# Recognition of a Pedobacter LytTR family regulator by a minibinder

The binder covers a surface assembled from distant parts of the target chain: an extended loop near the N-terminus, a central patch of helices and loops, and the last helix with its tail. This surface offers exposed backbone as well as nonpolar side chains. The target is a LytTR family transcriptional regulator from Pedobacter sp., possibly a single domain of it, and the minibinder has 93 residues.

Target sequence: MLFNKIYMNSIQLPGYANLTAIKLIVWLEGEANYTRVHYQDGTTTLVTKSLNHFEQYGHFVRVHRSIMVNSVYVHEFTSNKGRSGLLRLSTGTRVPVSRTHLPMVGSLFGVKQ

Starting binder: MKIEKAGSKLLIFEKNGKKLEFTLYFMEYKNGTLAVLIKSENGHVFLQGLSKEEFKAFKDVKTLEEFKKTLKEMIKEFPEAKEDLEEIIEELN

This is the structural model for those sequences.
């Protein structure tokens, strides 16, 4: 099967004309039909697309029903006996990992120090 | 696109007394797409639509020279990523 080769270091956020460098985005927070984008400088912006919109970008990994993280920022993953998990991001932010997302998150972040 | 299978790999090289660390994240999507995210201390490169051979080449990297060779081959396949891939290659020099 043939797939288009795609390189991506920036995205166009819904409602914004300029591209946003993906490295500036730390994590995404779902708020009903909106997404709050959390930047590395601690600021946020609200976009008028749900969290599902961002699943098209491989940098972002869904870790909770309302949370996606940028893989670039993941520092440490710990699990609580397969019931839940915690990701610590290099910015110091801590995000929960829900039980349904533990297998995927563990596969990406669980084997590294 | 939904991820069907995922994995990761830590590459650690020593050069001139310096430790160089890279994390490779491997994503296999339900539609058959293959992608690799290359993370270094100074940046990252996301490559999507790899052939099975290219994907395997990243999975099989063991040495600094193998990693450098694989990155150089990716410049041919992802010309838009040339500058970002060359930055990683320079870290290996």
């Amino acid at each position: 099967m043939l797939f288009n080769k795609i390189y991506m270091n920036s995205i166009q956020l819904p409602g914004y004309a300029n591209l946003t460098a993906i490295k500036l985005i730390v994590w995404l927070e779902g708020e009903a039909n909106y997404t709050r984008v959390h930047y590395q400088d601690g600021t946020t912006t609200l976009v008028t697309k749900s969290l599902n919109h961002f699943e098209q970008y491989g940098h972002f990994v869904r870790v909770h029903r309302s949370i996606m993280v940028n893989s670039v920022y993941v520092h440490e993953f710990t699990s609580n006996k397969g019931r839940s998990g915690l990701l610590r991001l290099s910015t110091g932010t801590r995000v929960p990992v829900s039980r349904t997302h533990l297998p995927m998150v563990g596969s990406l972040f669980g084997v590294k120090q | 696109m939904k991820i069907e299978k995922a994995g990761s790999k830590l590459l650690i090289f020593e050069k001139n007394g310096k430790k160089l660390e890279f994390t490779l994240y491997f994503m296999e999507y339900k539609n058959g797409t293959l992608a690799v995210l290359i993370k270094s201390e100074n940046g990252h490169v996301f490559l999507q639509g790899l052939s099975k051979e290219e994907f395997k080449a990243f999975k099989d990297v063991k040495t600094l020279e193998e990693f450098k060779k694989t990155l150089k081959e990716m410049i041919k396949e992802f010309p838009e990523a040339k500058e970002d891939l060359e930055e990683i290659i320079e870290e290996l020099n």

All structures and outcomes here come from computation rather than measurement. Each step applies script-chosen edits to the best design so far, the incumbent, and only an improvement is carried forward.

## Step 1. I3Q/A6I/L10G/L37A

Binder I3 rests on target M104, and A6 on target L108. Binder L10 and L37 graze the target's tail and central patch, respectively. The sequence containing these edits is predicted to bind far more loosely. No reliable pose emerges; shortening two strand leucines may weaken the binder's sheet.

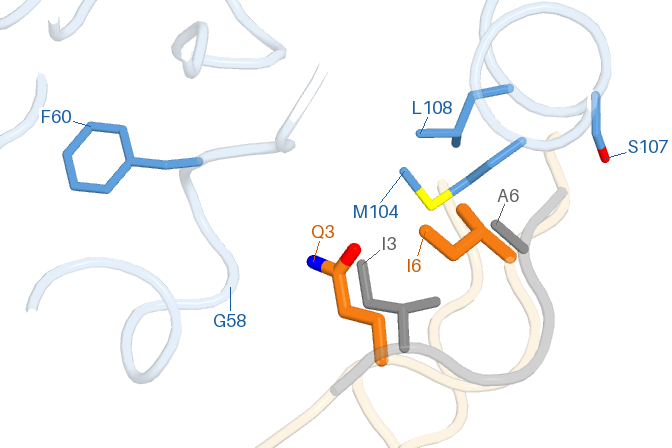
A6I and I3Q near target M104 and L108, with old side chains gray, new ones orange and target residues blue. These views use one predicted model apiece and draw its polar contacts as dashes; some don't hold up in repeat predictions, and the text doesn't count them.

## Step 2. G7L/G32V/V45F/G49W

Binder G7 skims target S107 and L108, and G32 skims target F3. Binder V45 meets target Y7, while the G49 backbone hydrogen-bonds to target K5. Predicted binding trails the incumbent's by a wide margin. The complex is unresolved, perhaps because the glycine sites cannot accommodate bulk.

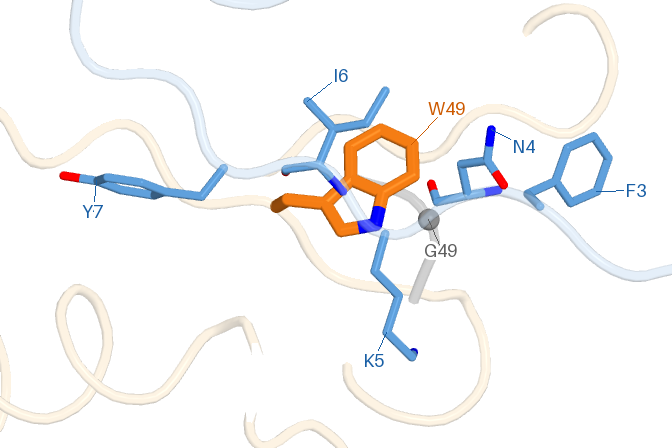
G49W, laid onto the incumbent's pose, beside target F3 through Y7.

## Step 3. K2E/T33V/Q48E/E80K

Binder Q48 pairs its backbone with target I6, while K2, T33 and E80 brush target E55, F3 and Y7, respectively. Under this variant, interaction is expected to be strongly disfavoured. With no dependable pose, the cause remains open.

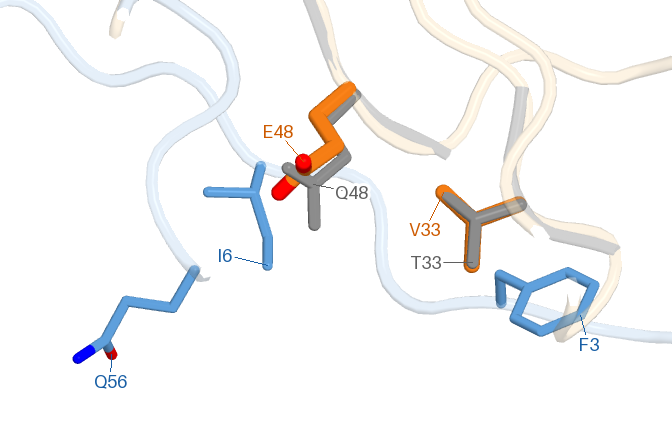
Q48E and T33V, laid onto the incumbent's pose, near target F3, I6 and Q56.

## Step 4. M1S/G32Y/E54Q/F78L

Binder E54 forms a salt bridge with target K5, and F78 covers target K5 and I6. Binder M1 grazes target E55 and Q56, and G32 target F3. In the prediction, these edits seem to hurt binding badly. Placement becomes uncertain, possibly through a weakened grip on target K5.

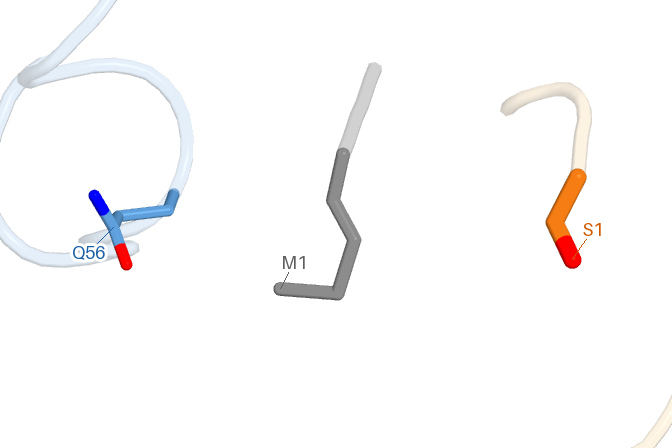
M1S, laid onto the incumbent's pose, near target Q56.

## Step 5. S8K

Binder S8, in the first strand, lies against target L108 and hydrogen-bonds to its backbone. Given S8K, the variant is expected to fall far short of the incumbent. Lysine trades both contacts for a bond to the backbone of target G110, suggesting that a long side chain fits poorly at this helix end.

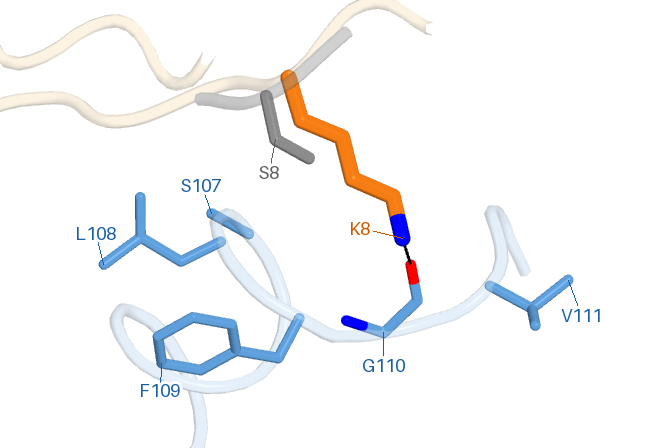
S8K beside target S107 through V111.

## Step 6. L10K/F55M/K69E/A81G

Binder L10 grazes target K112 and A81 rests on target Y7; the binder's helical F55 and K69 make no lasting contact. Together, the edits are predicted to benefit binding, and the variant becomes the incumbent.

Binder K10 lies along target Q113, plausibly suiting the polar tail. The binder's M1 pairs backbones with target E55, and L37 meets target S71. Binder L47 settles on target Y7 as V45 and G81 withdraw, and S8 loses packing against target L108. No single edit can be credited.

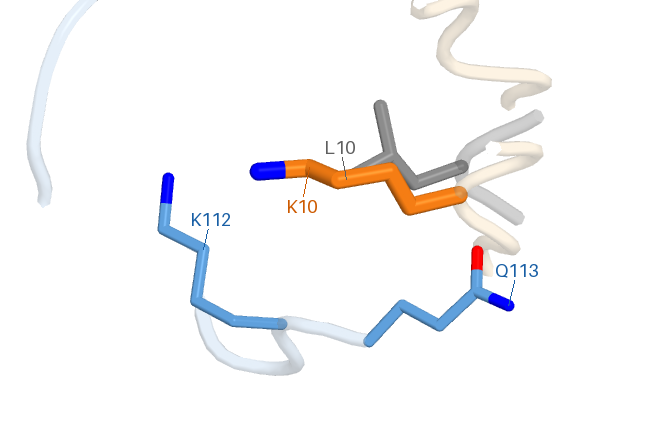
L10K beside target K112 and Q113.

## Step 7. I12F/F46W/L47R/E54P

Binder F46 covers target G58 and H59, L47 meets target Y7, E54 pairs with target K5, and I12 brushes target Q113. The edited sequence is predicted to bind much more loosely. No credible pose results. Proline removes a salt bridge and may disturb its helix, while arginine puts charge at a nonpolar contact.

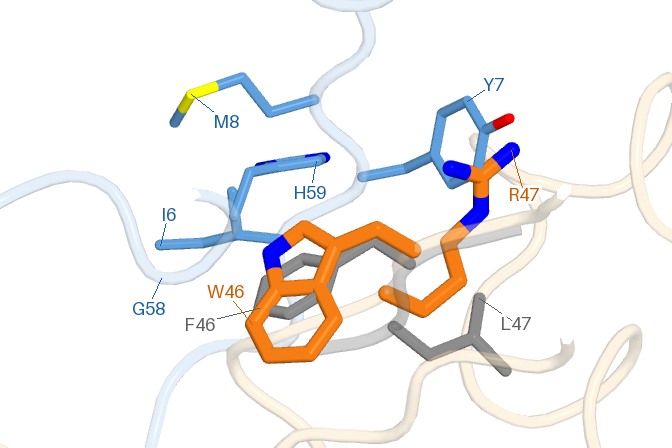
F46W and L47R, laid onto the incumbent's pose, near target Y7, G58 and H59.

## Step 8. V45L

Binder V45, in the fourth strand, only skims target Y7. Computed binding by the variant lags far behind the incumbent's. Leucine does pack against that tyrosine, so the contacts do not explain the loss. Valine's greater preference for strands may matter.

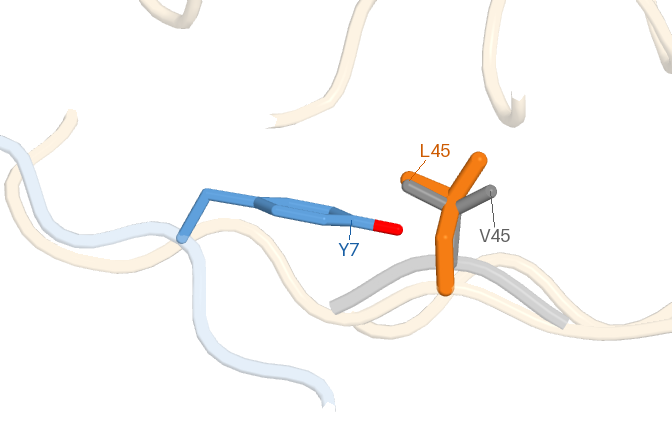
V45L beside target Y7.

## Step 9. M1Y/H44W/F46M/G81I

Binder M1 pairs backbones with target E55, H44 meets target V72, F46 covers target G58 and H59, and G81 grazes target Y7. Interaction is expected to be heavily disfavoured. Binder Y1, W44 and I81 add packing on target G58, H59 and Y7, respectively. However, binder L47 and E80 lose their hold on target Y7, and F78 on target I6, suggesting that added bulk displaces useful contacts.

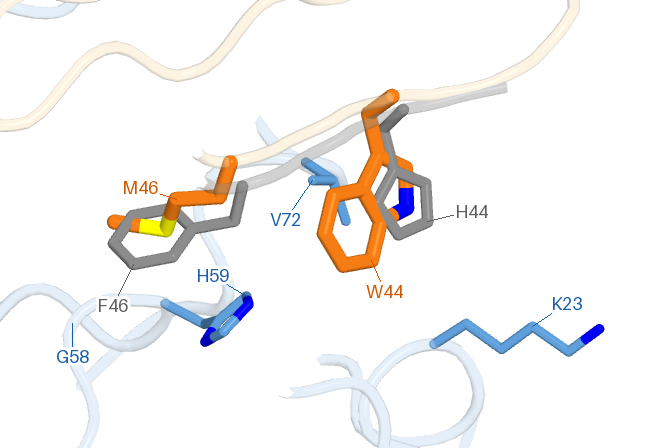
F46M and H44W near target G58, H59 and V72.

## Step 10. K2R

Binder K2, in the opening loop, brushes target E55. The edit seems not to matter for predicted binding and is dropped. Arginine forms a salt bridge with that glutamate, but the cost of shedding water may cancel the gain.

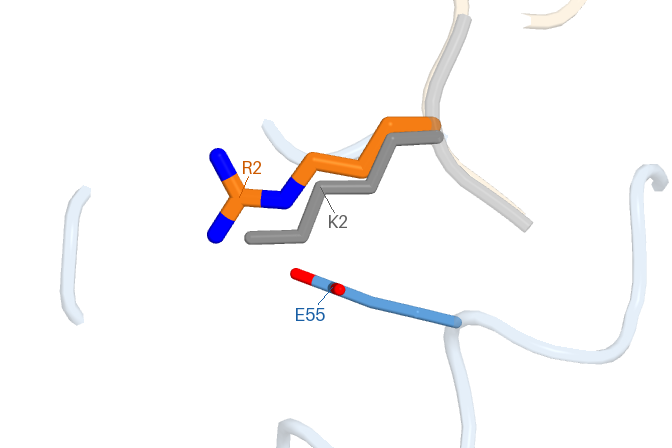
K2R beside target E55.

## Step 11. M1T/K10R/I12M/Q48L

Binder M1 and Q48 pair backbones with target E55 and I6; binder K10 and, faintly, I12 touch target Q113. The variant is expected to fall short of the incumbent. Binder L48 keeps its pairing and R10 bonds to the target tail's backbone, but T1 loses its bond to target E55, which may outweigh that gain.

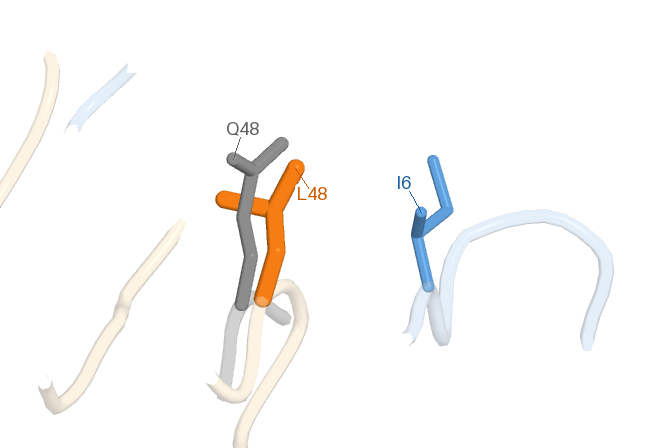
Q48L beside target I6.

## Step 12. F46E

Binder F46 lies over the target's G58–H59 loop. Its replacement is predicted to be highly detrimental. Glutamate still packs there and adds hydrogen bonds with target H59 and M8, but binder M1, L37 and L47 lose their respective contacts with target E55, S71 and Y7. The new bonds probably cannot repay burying a charge where phenylalanine fits.

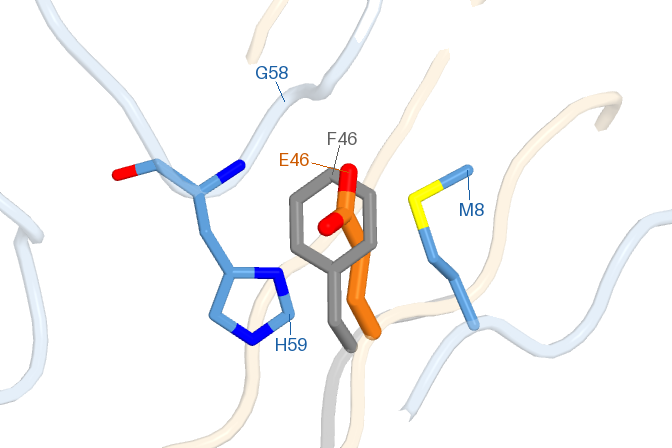
F46E near target M8, G58 and H59.

## Step 13. S8G/T23V/M27F/E80D

Binder S8 bonds to the backbone of target L108, which binder M27 merely grazes. Binder E80 rests on target Y7, and T23 has no lasting contact. The sequence containing these edits is predicted to bind more tightly and becomes the incumbent.

Binder F27 packs against target V61 and L108, G8 pairs backbones with target S107, and D80 stays on target Y7. Binder A6, Y25 and V45 also gain packing. Better filling of a nonpolar patch is a plausible reason, though no edit is isolated.

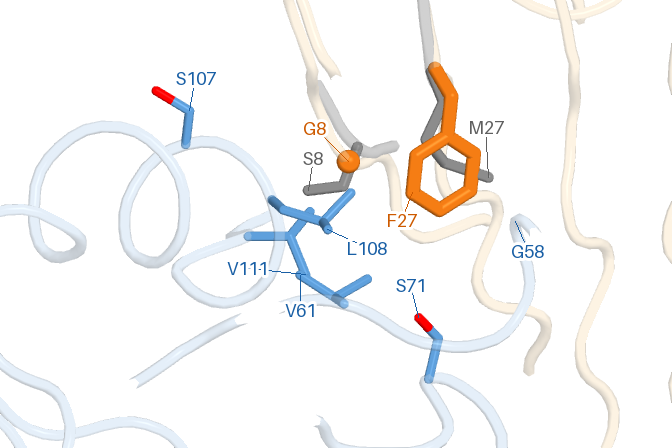
S8G and M27F near target V61, S107 and L108.

## Step 14. A6G

Binder A6, in the first strand, sits against target M104 and L108. Predicted binding surpasses the incumbent's, so the edit is kept. Glycine gives up that packing and makes a backbone hydrogen bond to target S107, while binder G8 loses its own. Removing the methyl group may let the strand settle closer to the helix.

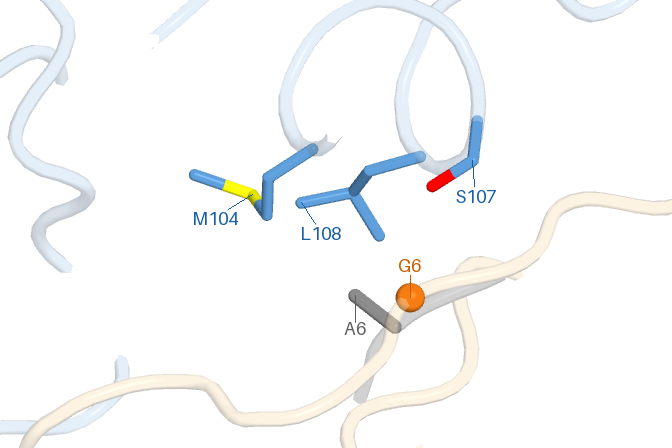
A6G beside target M104, S107 and L108.

## Step 15. K9R/Y29R/H44Q/F78V

Binder K9 skims target V111, Y29 bonds to the backbone of target G58, H44 meets target V72, and F78 covers target K5 and I6. Interaction is expected to be strongly disfavoured. No trustworthy pose remains, perhaps because several rings leave the interface together.

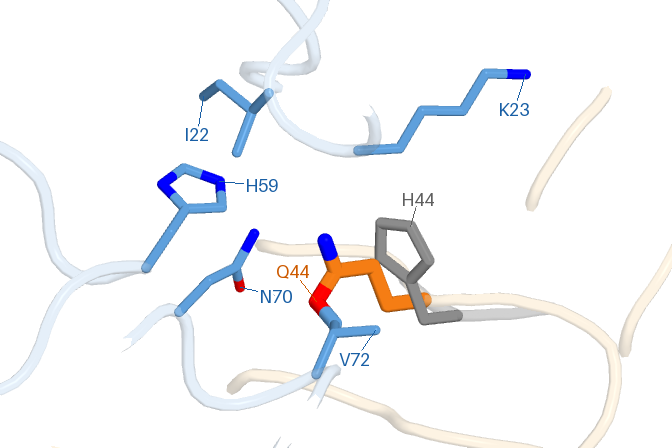
H44Q near target K23, H59 and V72.

## Step 16. F78W

Binder F78 reaches from a loop onto target K5 and I6. The edit appears to make no difference to computed binding and is not retained. Tryptophan adds packing on target Y7 and a bond to the backbone of target I6. The site apparently has room, but the contacts do not explain the absence of a gain.

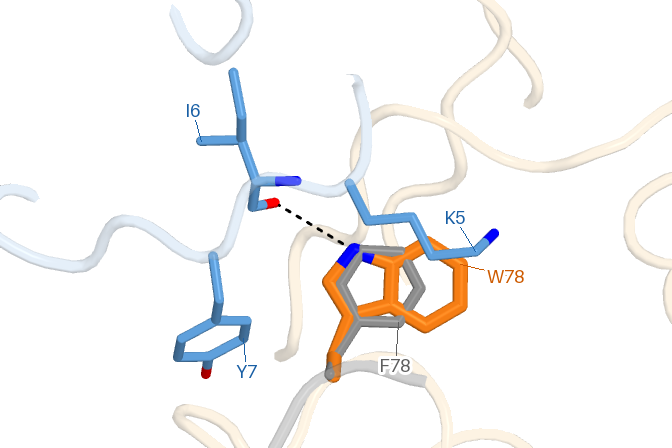
F78W beside target K5, I6 and Y7.

## Step 17. K10E/K39E/Q48Y/F78Y

Binder K10 lies along target Q113, and K39 bonds to the backbones of target V72 and V74. Binder Q48 pairs with target I6, and F78 covers target K5 and I6. The variant is expected to bind less well than the incumbent. Binder Y48 gains contacts with target G58 and H59, but E10 leaves target Q113 and E39 switches to a salt bridge with target K112. Glutamate cannot donate lysine's hydrogen bonds, a likely cost.

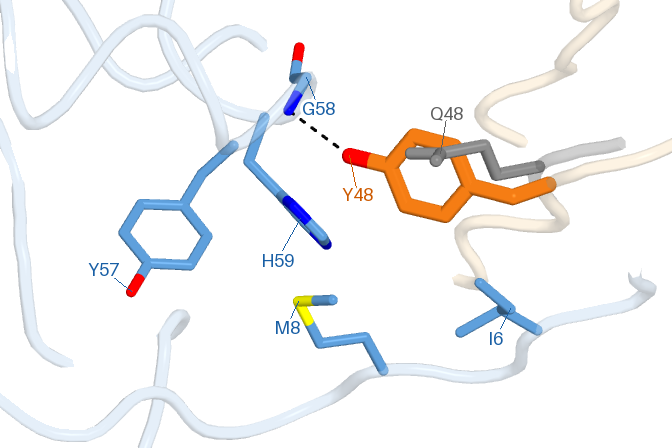
Q48Y near target I6, G58 and H59.

## Step 18. K10A/G32A/L37A/D84V

Binder K10 meets target Q113, G32 grazes target F3, L37 covers target S71 and V72, and D84 hydrogen-bonds to target Y7. The edits are predicted to be severely detrimental. The pose is uncertain, plausibly because several patches lose support at once.

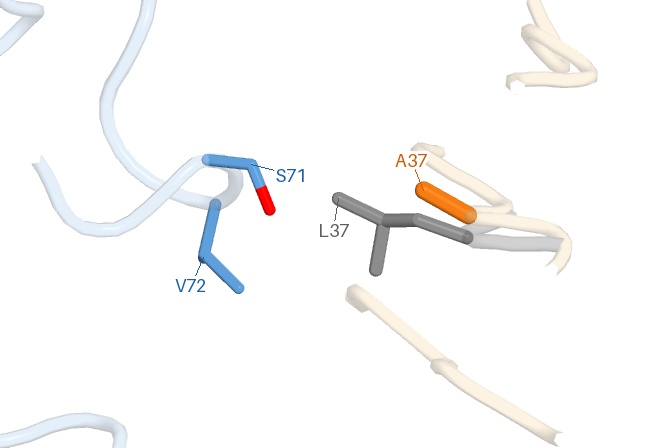
L37A, laid onto the incumbent's pose, beside target S71 and V72.

## Step 19. Y25A/F27I/L37I/F46W

Binder Y25 and F27 share target L108, with the tyrosine also reaching target F109. Binder L37 covers target S71 and V72, and F46 target G58 and H59. This sequence is predicted to bind far more loosely. Binder W46 and I27 keep their partners, but A25 scarcely reaches the target, I37 loses target S71, and K39 loses its bond to target V72. Thinner packing probably contributes.

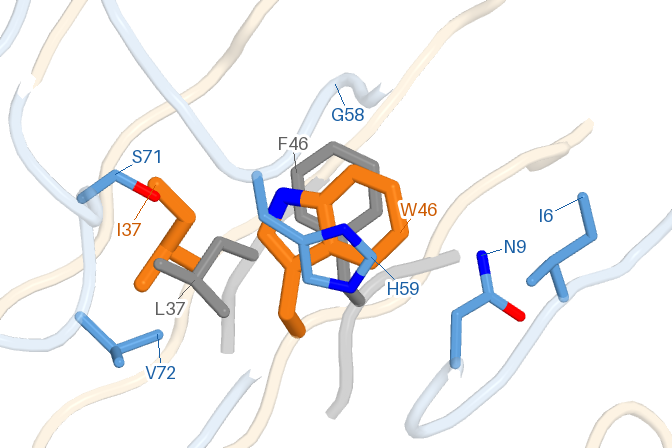
F46W and L37I near target G58, H59, S71 and V72.

## The resulting design

The best design comes from step 14 and carries A6G/S8G/L10K/T23V/M27F/F55M/K69E/E80D/A81G. It is predicted to bind far better than the start, through a confidently modelled interface.

Final binder: MKIEKGGGKKLIFEKNGKKLEFVLYFFEYKNGTLAVLIKSENGHVFLQGLSKEEMKAFKDVKTLEEFKETLKEMIKEFPDGKEDLEEIIEELN

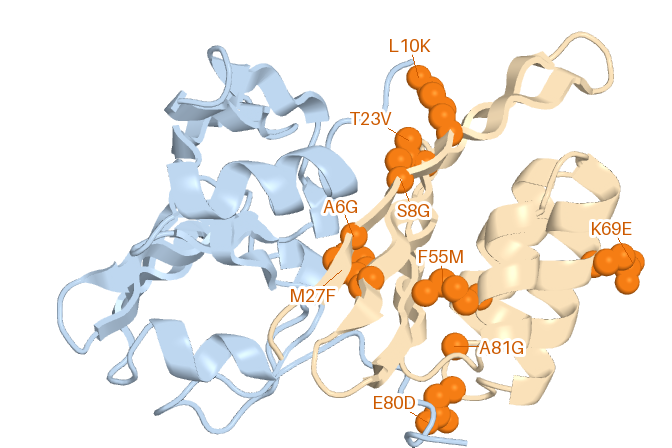
The final complex, with the target pale blue, the binder pale orange and side chains that differ from the start as orange spheres.

## What this target wants

Along the target's N-terminal loop, the predictions favour backbone bonds from binder positions 48 and 49, an acidic E54 facing target K5, and a ring at binder position 78. Binder V45, L47, D80 and D84 surround target Y7.

At the central patch, they favour binder F46 over target G58 and H59, L37 against target S71 and V72, and K39 donating hydrogen bonds to the target backbone. At the last helix, they favour glycines at binder positions 6 and 8 and aromatic Y25 and F27 against target L108, with binder K10 along the tail. Among the retained edits, only A6G shows its benefit alone.

The clearest things to avoid in the binder are lysine at 8, leucine at 45 and glutamate at 46. Additional contacts do not by themselves improve predicted binding, particularly when existing ones are lost.